Engineer: The target is a MYB DNA-binding domain-containing protein from Onygenales: MPDPAPRPRGPKLKFTPEEDSLLVELKENKNLTWKQIADFFPGRTSGTLQVRYCTKLKAKATVWTDEAVQRLRNAIQDYENDRWRVIATKVGSGFSPAACREKAAEL

The starting binder is a nanobody, numbered sequentially rather than by an antibody scheme: QLQLVESGGGLVQAGGSMRLSCAASGFVSLDYMGWHRQAPGKQRELVAKIYGGTTTYDDSVKGRFTISRDNTKNTVYLQMNSLKVEDTAVYYCAAIASGGGVMSAYWGQGTQVTVSS

Predicted structure:
């Protein structure tokens, strides 16, 4: 019995920003194999996804100018200043950021 | 906040049938829902998916399994017929959704399907 008619194979669609974002996420943060990643991309093969990631999306050598280093320092400080407020919100009412930080040190 | 809850698994004799359900709650992209399975000592692998209205099946289950979904309930189903011992696995529902502003793939806790000879 012949397979159902395949989808038309027109020109390869350009990768969208959403596809690129998903590809990076699945490779870098979910640590999936290329075969597993391809299961989430209709019309893309694992080889095509690997080439796209390795040639266009994988971070290249980083250039750390003095300005970029300062932006990193500021971002780290901003995150740390807000960290315990965010944690306290997740714990629930009645638990201040200071209380959460103090208790966390005992764990 | 996405939750995927599988149900319908259990023990079945070879040749039998079983229907799995997966209810999705929270923010869900309806572009992709699917079923994956993981047998002991093996990688999790695709069984069937619905993406943009198109269904896709692994060759080992074609003609035996049917995926369907009910968009009004954010629910996907897997009808499994002519079950074989090699279909024994934990079956996971999968979806693509945004969590914390990042689009990613998510699986539920899984439901055990055991096919006895």
């Amino acid at each position: 019995m012949p397979d159902p008619a395949p989808r038309p194979r027109g020109p390869k669609l350009k990768f969208t920003p959403e596809e690129d974002s998903l590809l990076v996420e699945l490779k870098e943060n979910k640590n999936l194999t290329w075969k597993q990643i391809a299961d989430f991309f209709p019309g893309r093969t694992s080889g095509t996804l690997q080439v796209r990631y390795c040639t266009k999306l994988k971070a290249k050598a980083t250039v750390w100018t003095d300005e970029a280093v300062q932006r990193l320092r500021n971002a780290i400080q901003d995150y740390e200043n807000d960290r315990w407020r965010v944690i306290a919100t997740k714990v629930g009412s009645g638990f201040s950021p200071a209380a959460c930080r103090e208790k966390a040190a005992e764990l | 906040q996405l939750q995927l809850v599988e149900s319908g698994g259990g023990l079945v004799q070879a040749g039998g049938s079983m229907r799995l359900s997966c209810a999705a709650s929270g923010f869900v992209s309806l572009d992709y829902m699917g079923w994956h399975r993981q047998a002991p000592g093996k990688q999790r692998e695709l069984v069937a998916k619905i993406y943009g209205g198109t269904t896709t099946y692994d060759d080992s289950v074609k003609g035996r399994f049917t995926i369907s979904r009910d968009n009004t309930k954010n629910t996907v189903y897997l009808q499994m017929n002519s079950l074989k011992v090699e279909d024994t696995a934990v079956y996971y529902c999968a979806a693509i959704a945004s969590g914390g502003g990042v689009m990613s793939a998510y699986w539920g806790q899984g439901t055990q399907v055991t096919v006895s000879s």

Where does it sit?

Analyst: On a mostly helical patch between target Pro17 and Pro42, mixing exposed hydrophobic side chains with charged ones. Binder Tyr32, His36, Ile96, Ala105 and Trp107 gather around target Phe40, while binder Lys49 hydrogen-bonds to the backbone of target Asp39. Every structure and binding outcome here is computed, not measured. Each design is compared with the parent, the best one so far.

Engineer: Evaluate changing binder tyrosine 51 to glutamine and glycine 101 to isoleucine.

Analyst: Predicted affinity increases. In CDR2, Gln51 keeps tyrosine's contact with target Pro42 and adds a hydrogen bond to the Phe40 backbone. In CDR3, Ile101 reaches target Pro17, where glycine had no stable contact. Binder Met103 also engages target Ser21 and Leu22, while binder Val102 and Ser104 loosen from target Glu25. Either substitution could be responsible, and both enter the new parent.

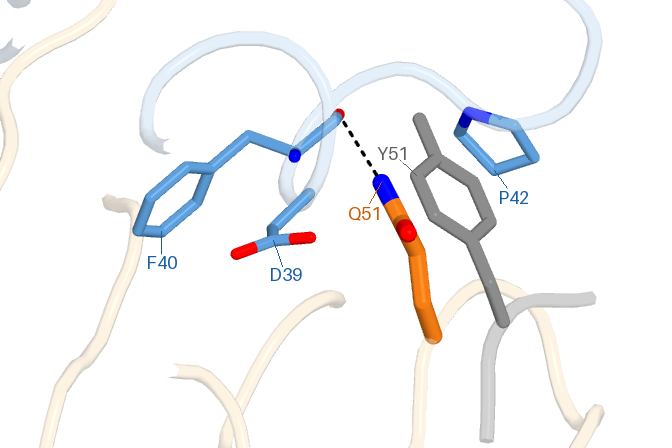
Tyrosine 51 to glutamine beside target Asp39, Phe40 and Pro42, with the old side chain gray, the new one orange and target residues blue. These views use one predicted model apiece and draw its polar contacts as dashes; some don't hold up in repeat predictions, and the text doesn't count them.

Engineer: Does it bind better with lysine 49 to arginine and methionine 103 to lysine?

Analyst: No, it is predicted to bind far worse, with no reliable pose. In the parent, CDR2's Lys49 bonds to target Asp39, and CDR3's Met103 lies against target Glu18, Ser21 and Leu22. Arginine may distort that bond, or a charge at 103 may suit the leucine poorly.

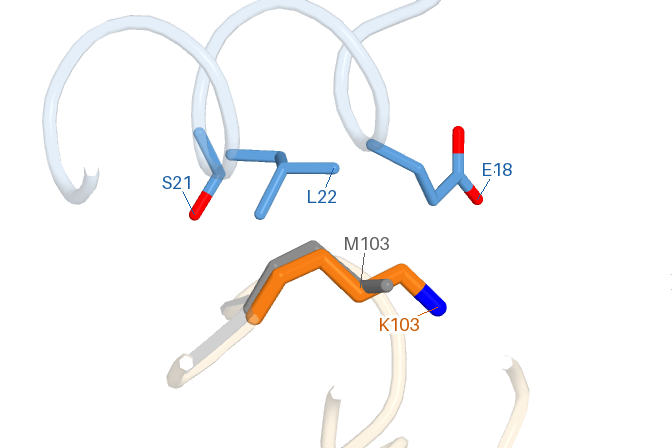
Methionine 103 to lysine beside target Glu18, Ser21 and Leu22.

Engineer: Should serine 104 to tyrosine and alanine 105 to histidine go into affinity maturation?

Analyst: No, they severely undermine modelled binding, and the binder cannot be placed with confidence. Ser104 only grazes target Glu25, but Ala105 nestles against target Glu25 and Lys30, hydrogen-bonding to both through its backbone. Two rings may crowd this stretch of CDR3.

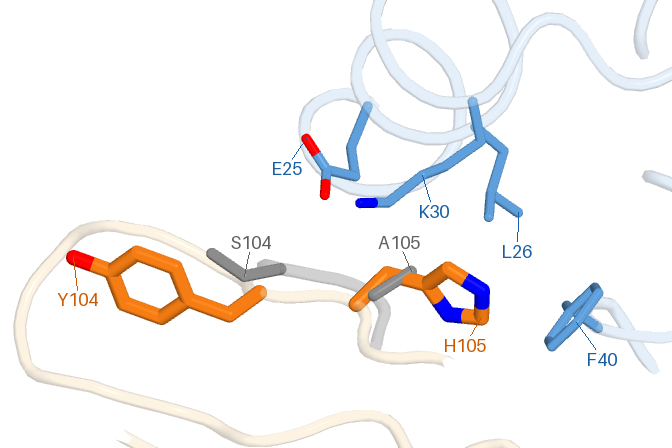
Serine 104 to tyrosine and alanine 105 to histidine, overlaid on the parent's pose near target Glu25, Leu26, Lys30 and Phe40.

Engineer: Suppose we change valine 28 to serine and isoleucine 101 to glycine. What happens?

Analyst: Binding is expected to weaken. Position 28, in CDR1, has no stable target contact either way. Gly101 gives up target Pro17, binder Met103 loses target Glu18 and its bond to Ser21, and framework Arg44 loses its bond to target Gln36. Binder Val102 and Ser104 return to target Glu25. This partial reversion suggests that isoleucine helps position the loop.

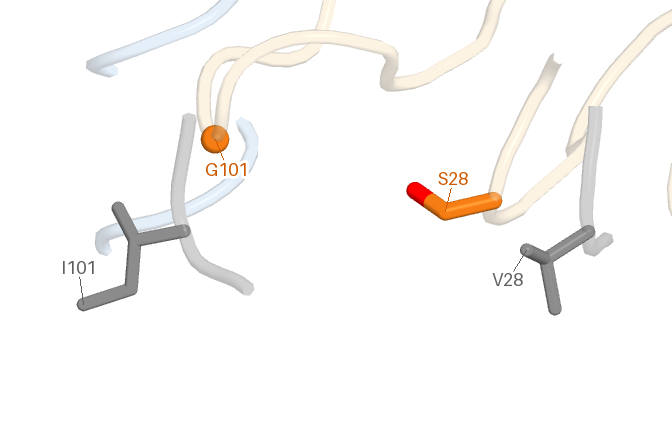
Valine 28 to serine and isoleucine 101 to glycine, with the parent overlaid on the new pose and no target residue close enough to draw.

Engineer: True or false: isoleucine 101 to glycine with methionine 103 to alanine boosts affinity.

Analyst: False; computed affinity goes down. Gly101 trades contact with target Pro17 for a backbone hydrogen bond to Glu18. Ala103 still touches target Leu22 and bonds to Ser21, but lacks methionine's packing against Glu18 and Ser21. Binder Ala105 also stops packing against target Lys30. The new bond apparently cannot replace the lost side-chain surface.

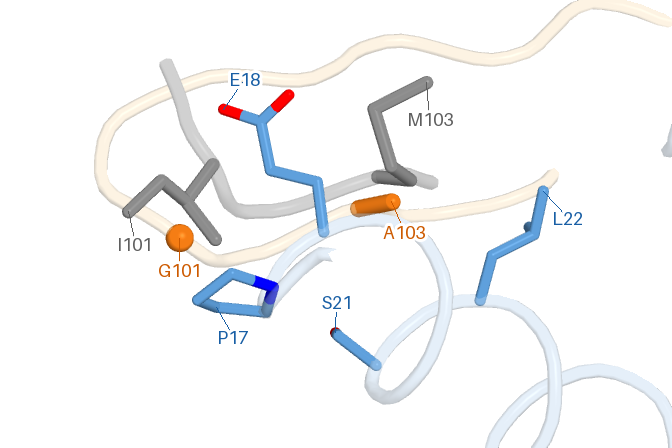
Isoleucine 101 to glycine and methionine 103 to alanine beside target Pro17, Glu18, Ser21 and Leu22.

Engineer: Do serine 104 to arginine and alanine 105 to tyrosine cost us anything?

Analyst: Yes, predicted binding falls steeply, and no dependable pose emerges. Arginine might seem a natural partner for target Glu25, but Ser104 hardly engages that residue. Tyrosine may meanwhile be too large to preserve the backbone bonds at 105.

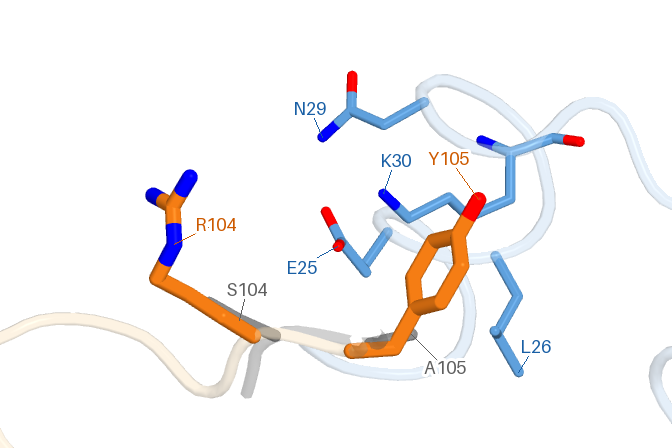
Serine 104 to arginine and alanine 105 to tyrosine, overlaid on the parent's pose near target Glu25, Leu26, Asn29 and Lys30.

Engineer: What is the effect of lysine 49 to leucine and methionine 103 to glutamate?

Analyst: Modelled affinity decreases sharply, leaving the pose uncertain. Leucine cannot make lysine's hydrogen bond to target Asp39, and glutamate would bring negative charge beside target Glu18. Either could explain the loss.

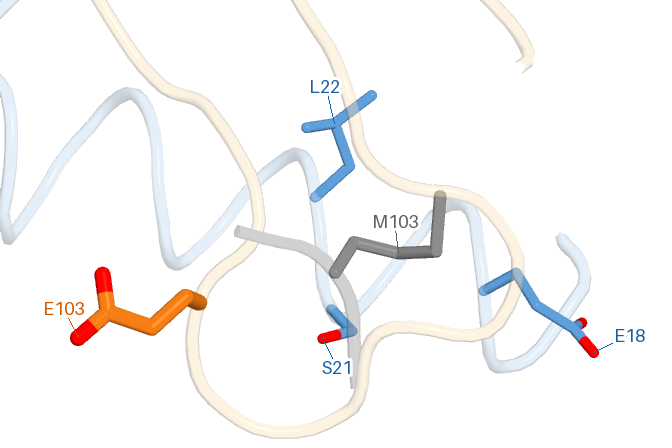
Methionine 103 to glutamate, overlaid on the parent's pose near target Glu18, Ser21 and Leu22.

Engineer: Is binding better with isoleucine 96 to valine and alanine 105 to isoleucine?

Analyst: No, the prediction is far worse, without a trustworthy pose. Ile96 in CDR3 spans target Leu22 and Phe40, so shortening it may leave a gap. Isoleucine at 105 branches right beside the backbone, which could disturb the bonds to target Glu25 and Lys30.

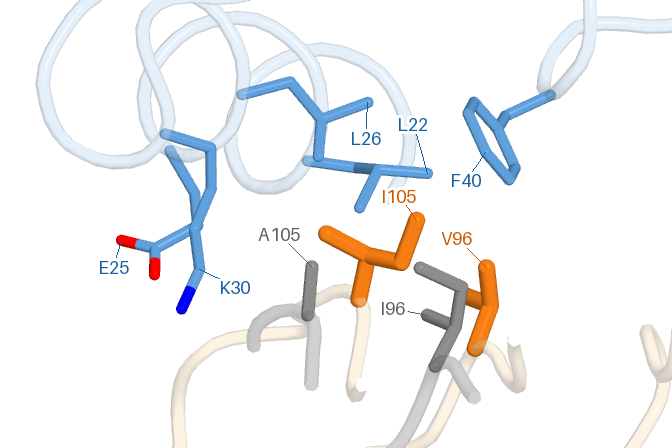
Isoleucine 96 to valine and alanine 105 to isoleucine among target Leu22, Glu25, Leu26, Lys30 and Phe40.

Engineer: Should we carry valine 102 to serine and alanine 105 to tryptophan forward?

Analyst: No, they are predicted to damage binding badly, and no convincing pose remains. Val102 only brushes target Ser21, so the likelier cause is tryptophan's bulk in alanine's close-fitting spot.

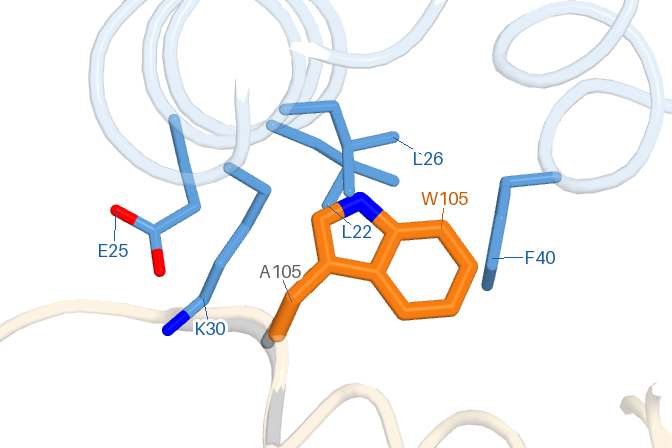
Alanine 105 to tryptophan, overlaid on the parent's pose near target Leu22, Glu25, Leu26, Lys30 and Phe40.

Engineer: Suppose valine 102 to tyrosine and serine 104 to histidine are introduced. What follows?

Analyst: Little change in predicted binding, so the parent stays. Before and after, 102 merely skims target Ser21 and 104 skims target Glu25. Both positions seem to have room for rings, which points suspicion toward 105 in the earlier pairs.

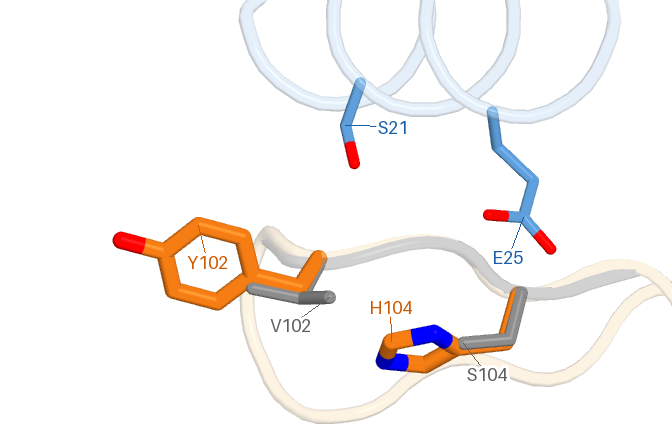
Valine 102 to tyrosine and serine 104 to histidine beside target Ser21 and Glu25.

Engineer: True or false: tyrosine 32 to valine with glycine 100 to phenylalanine raises affinity.

Analyst: False; computed affinity plunges, and the binder's placement is unresolved. Tyr32 in CDR1 rests against target Phe40, which valine may not reach. Gly100 scarcely meets target Glu18, but its flexibility could matter to the shape of CDR3.

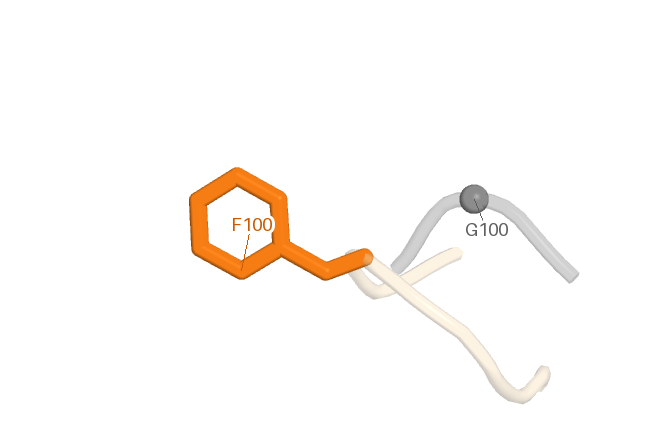
Glycine 100 to phenylalanine, overlaid on the parent's pose with no target residue close enough to draw.

Engineer: Is there a cost to glutamine 51 to lysine and alanine 105 to valine?

Analyst: Yes, modelled binding weakens, and the pose shifts. Lys51 keeps target Pro42 but loses the bond to Phe40. Val105 reaches target Leu26 and Phe40 while giving up the backbone bonds to Glu25 and Lys30. Binder Tyr32 and Lys49 gain contacts around target Pro42, but binder Arg44, Ile96 and Ile101 lose target Gln36, Phe40 and Pro17, respectively. The new packing seems not to repay those losses.

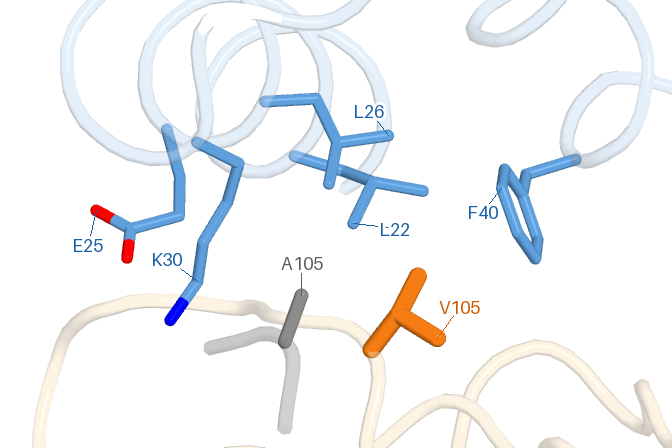
Alanine 105 to valine among target Leu22, Glu25, Leu26, Lys30 and Phe40.

Engineer: Evaluate glutamine 51 to tryptophan with isoleucine 101 to serine.

Analyst: Predicted affinity decreases greatly, with no credible pose. Tryptophan probably cannot reproduce glutamine's bond to the target Phe40 backbone, and small, polar serine offers little to the ring of target Pro17.

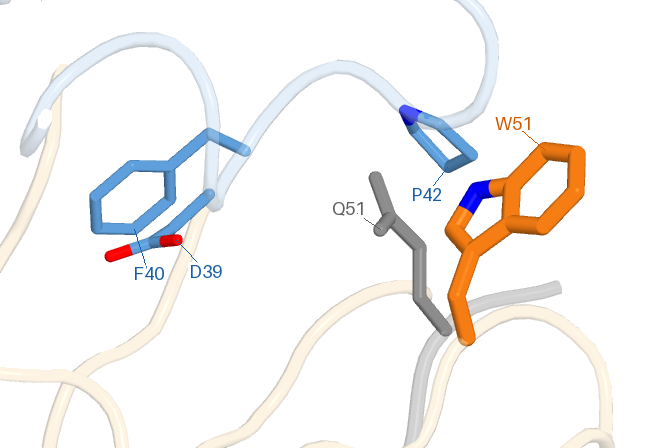
Glutamine 51 to tryptophan, overlaid on the parent's pose near target Asp39, Phe40 and Pro42.

Engineer: Does it bind better with lysine 49 to alanine and isoleucine 101 to proline?

Analyst: No, expected binding is much worse, and the pose is in doubt. Alanine removes the amine that bonds to target Asp39, while proline may bend CDR3 away from target Pro17. Their effects cannot be separated here.

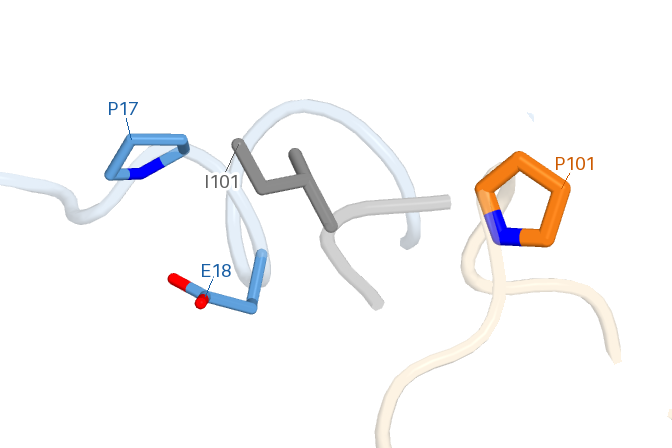
Isoleucine 101 to proline, overlaid on the parent's pose near target Pro17 and Glu18.

Engineer: Do isoleucine 101 to arginine and methionine 103 to alanine belong in affinity maturation?

Analyst: No, computed binding suffers heavily, with no clear pose. Both nonpolar side chains covering target Pro17 and Leu22 are replaced. Ala103 fares less badly with Gly101, suggesting that arginine is itself unwelcome, despite target Glu18 nearby.

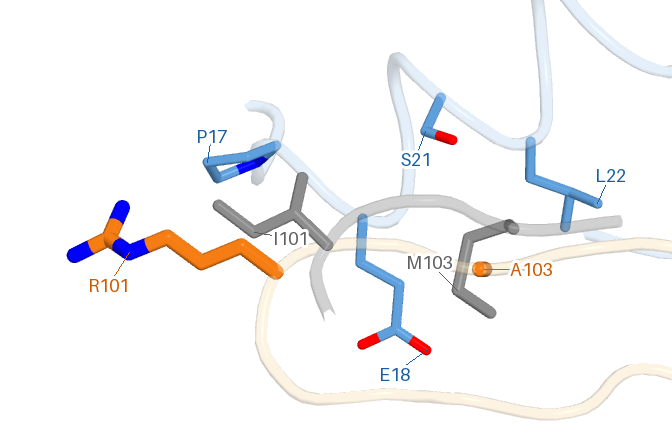
Isoleucine 101 to arginine and methionine 103 to alanine beside target Pro17, Glu18, Ser21 and Leu22.

Engineer: Suppose we change serine 104 to threonine and alanine 105 to leucine. What happens?

Analyst: Binding is predicted to improve, and both substitutions enter the parent. Thr104, like serine, only grazes target Glu25. Leu105 fits against target Leu26, Lys30 and Phe40 while keeping the backbone bonds to Glu25 and Lys30, although binder Trp107 loses target Leu32 and Phe40. Leucine branches farther from the backbone than valine or isoleucine and is more pliable than a ring, which may let it reach the hydrophobic surface without displacing the loop. Threonine's share is not isolated.

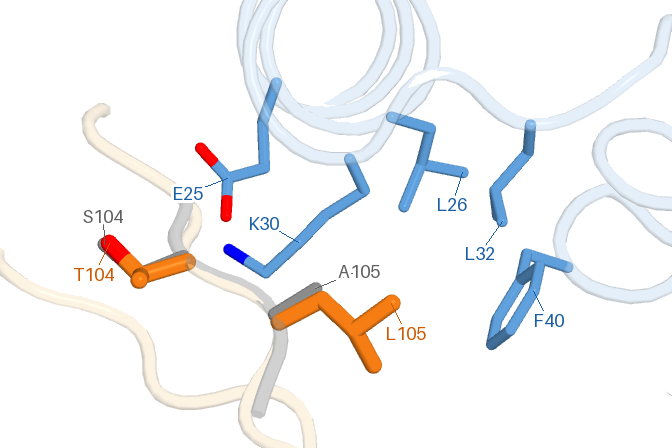
Serine 104 to threonine and alanine 105 to leucine among target Glu25, Leu26, Lys30, Leu32 and Phe40.

Engineer: Which design is best overall?

Analyst: The one carrying Gln51, Ile101, Thr104 and Leu105: QLQLVESGGGLVQAGGSMRLSCAASGFVSLDYMGWHRQAPGKQRELVAKIQGGTTTYDDSVKGRFTISRDNTKNTVYLQMNSLKVEDTAVYYCAAIASGGIVMTLYWGQGTQVTVSS

Its predicted binding is far better than the starting design's, with moderate confidence in the interface.

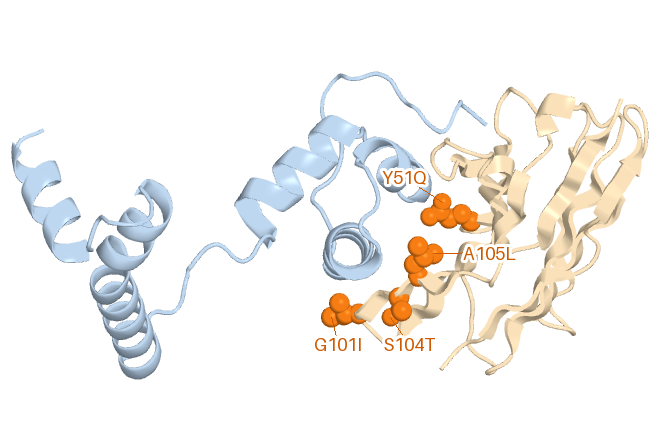
The whole final complex, with the target pale blue, the binder pale orange and side chains that differ from the start as orange spheres.

Engineer: What does this target want from a binder?

Analyst: The predictions favor nonpolar coverage that preserves hydrogen bonds involving the backbone. Binder Tyr32, His36, Ile96 and Leu105 surround target Phe40, while hydrophobic Ile101 and Met103 extend CDR3 over target Pro17 and Leu22. In CDR2, they favor the flexible donors Lys49 and Gln51, which reach the backbone of target Asp39 and Phe40. Position 105 does best with leucine, its backbone still bonded to target Glu25 and Lys30, whereas 102 and 104 appear more permissive.

They disfavor rings or branching next to the backbone at 105, small or charged residues at 101 and 103, and replacing Lys49 or shrinking Tyr32 or Ile96. Because the substitutions all come in pairs, each single-position preference remains an inference.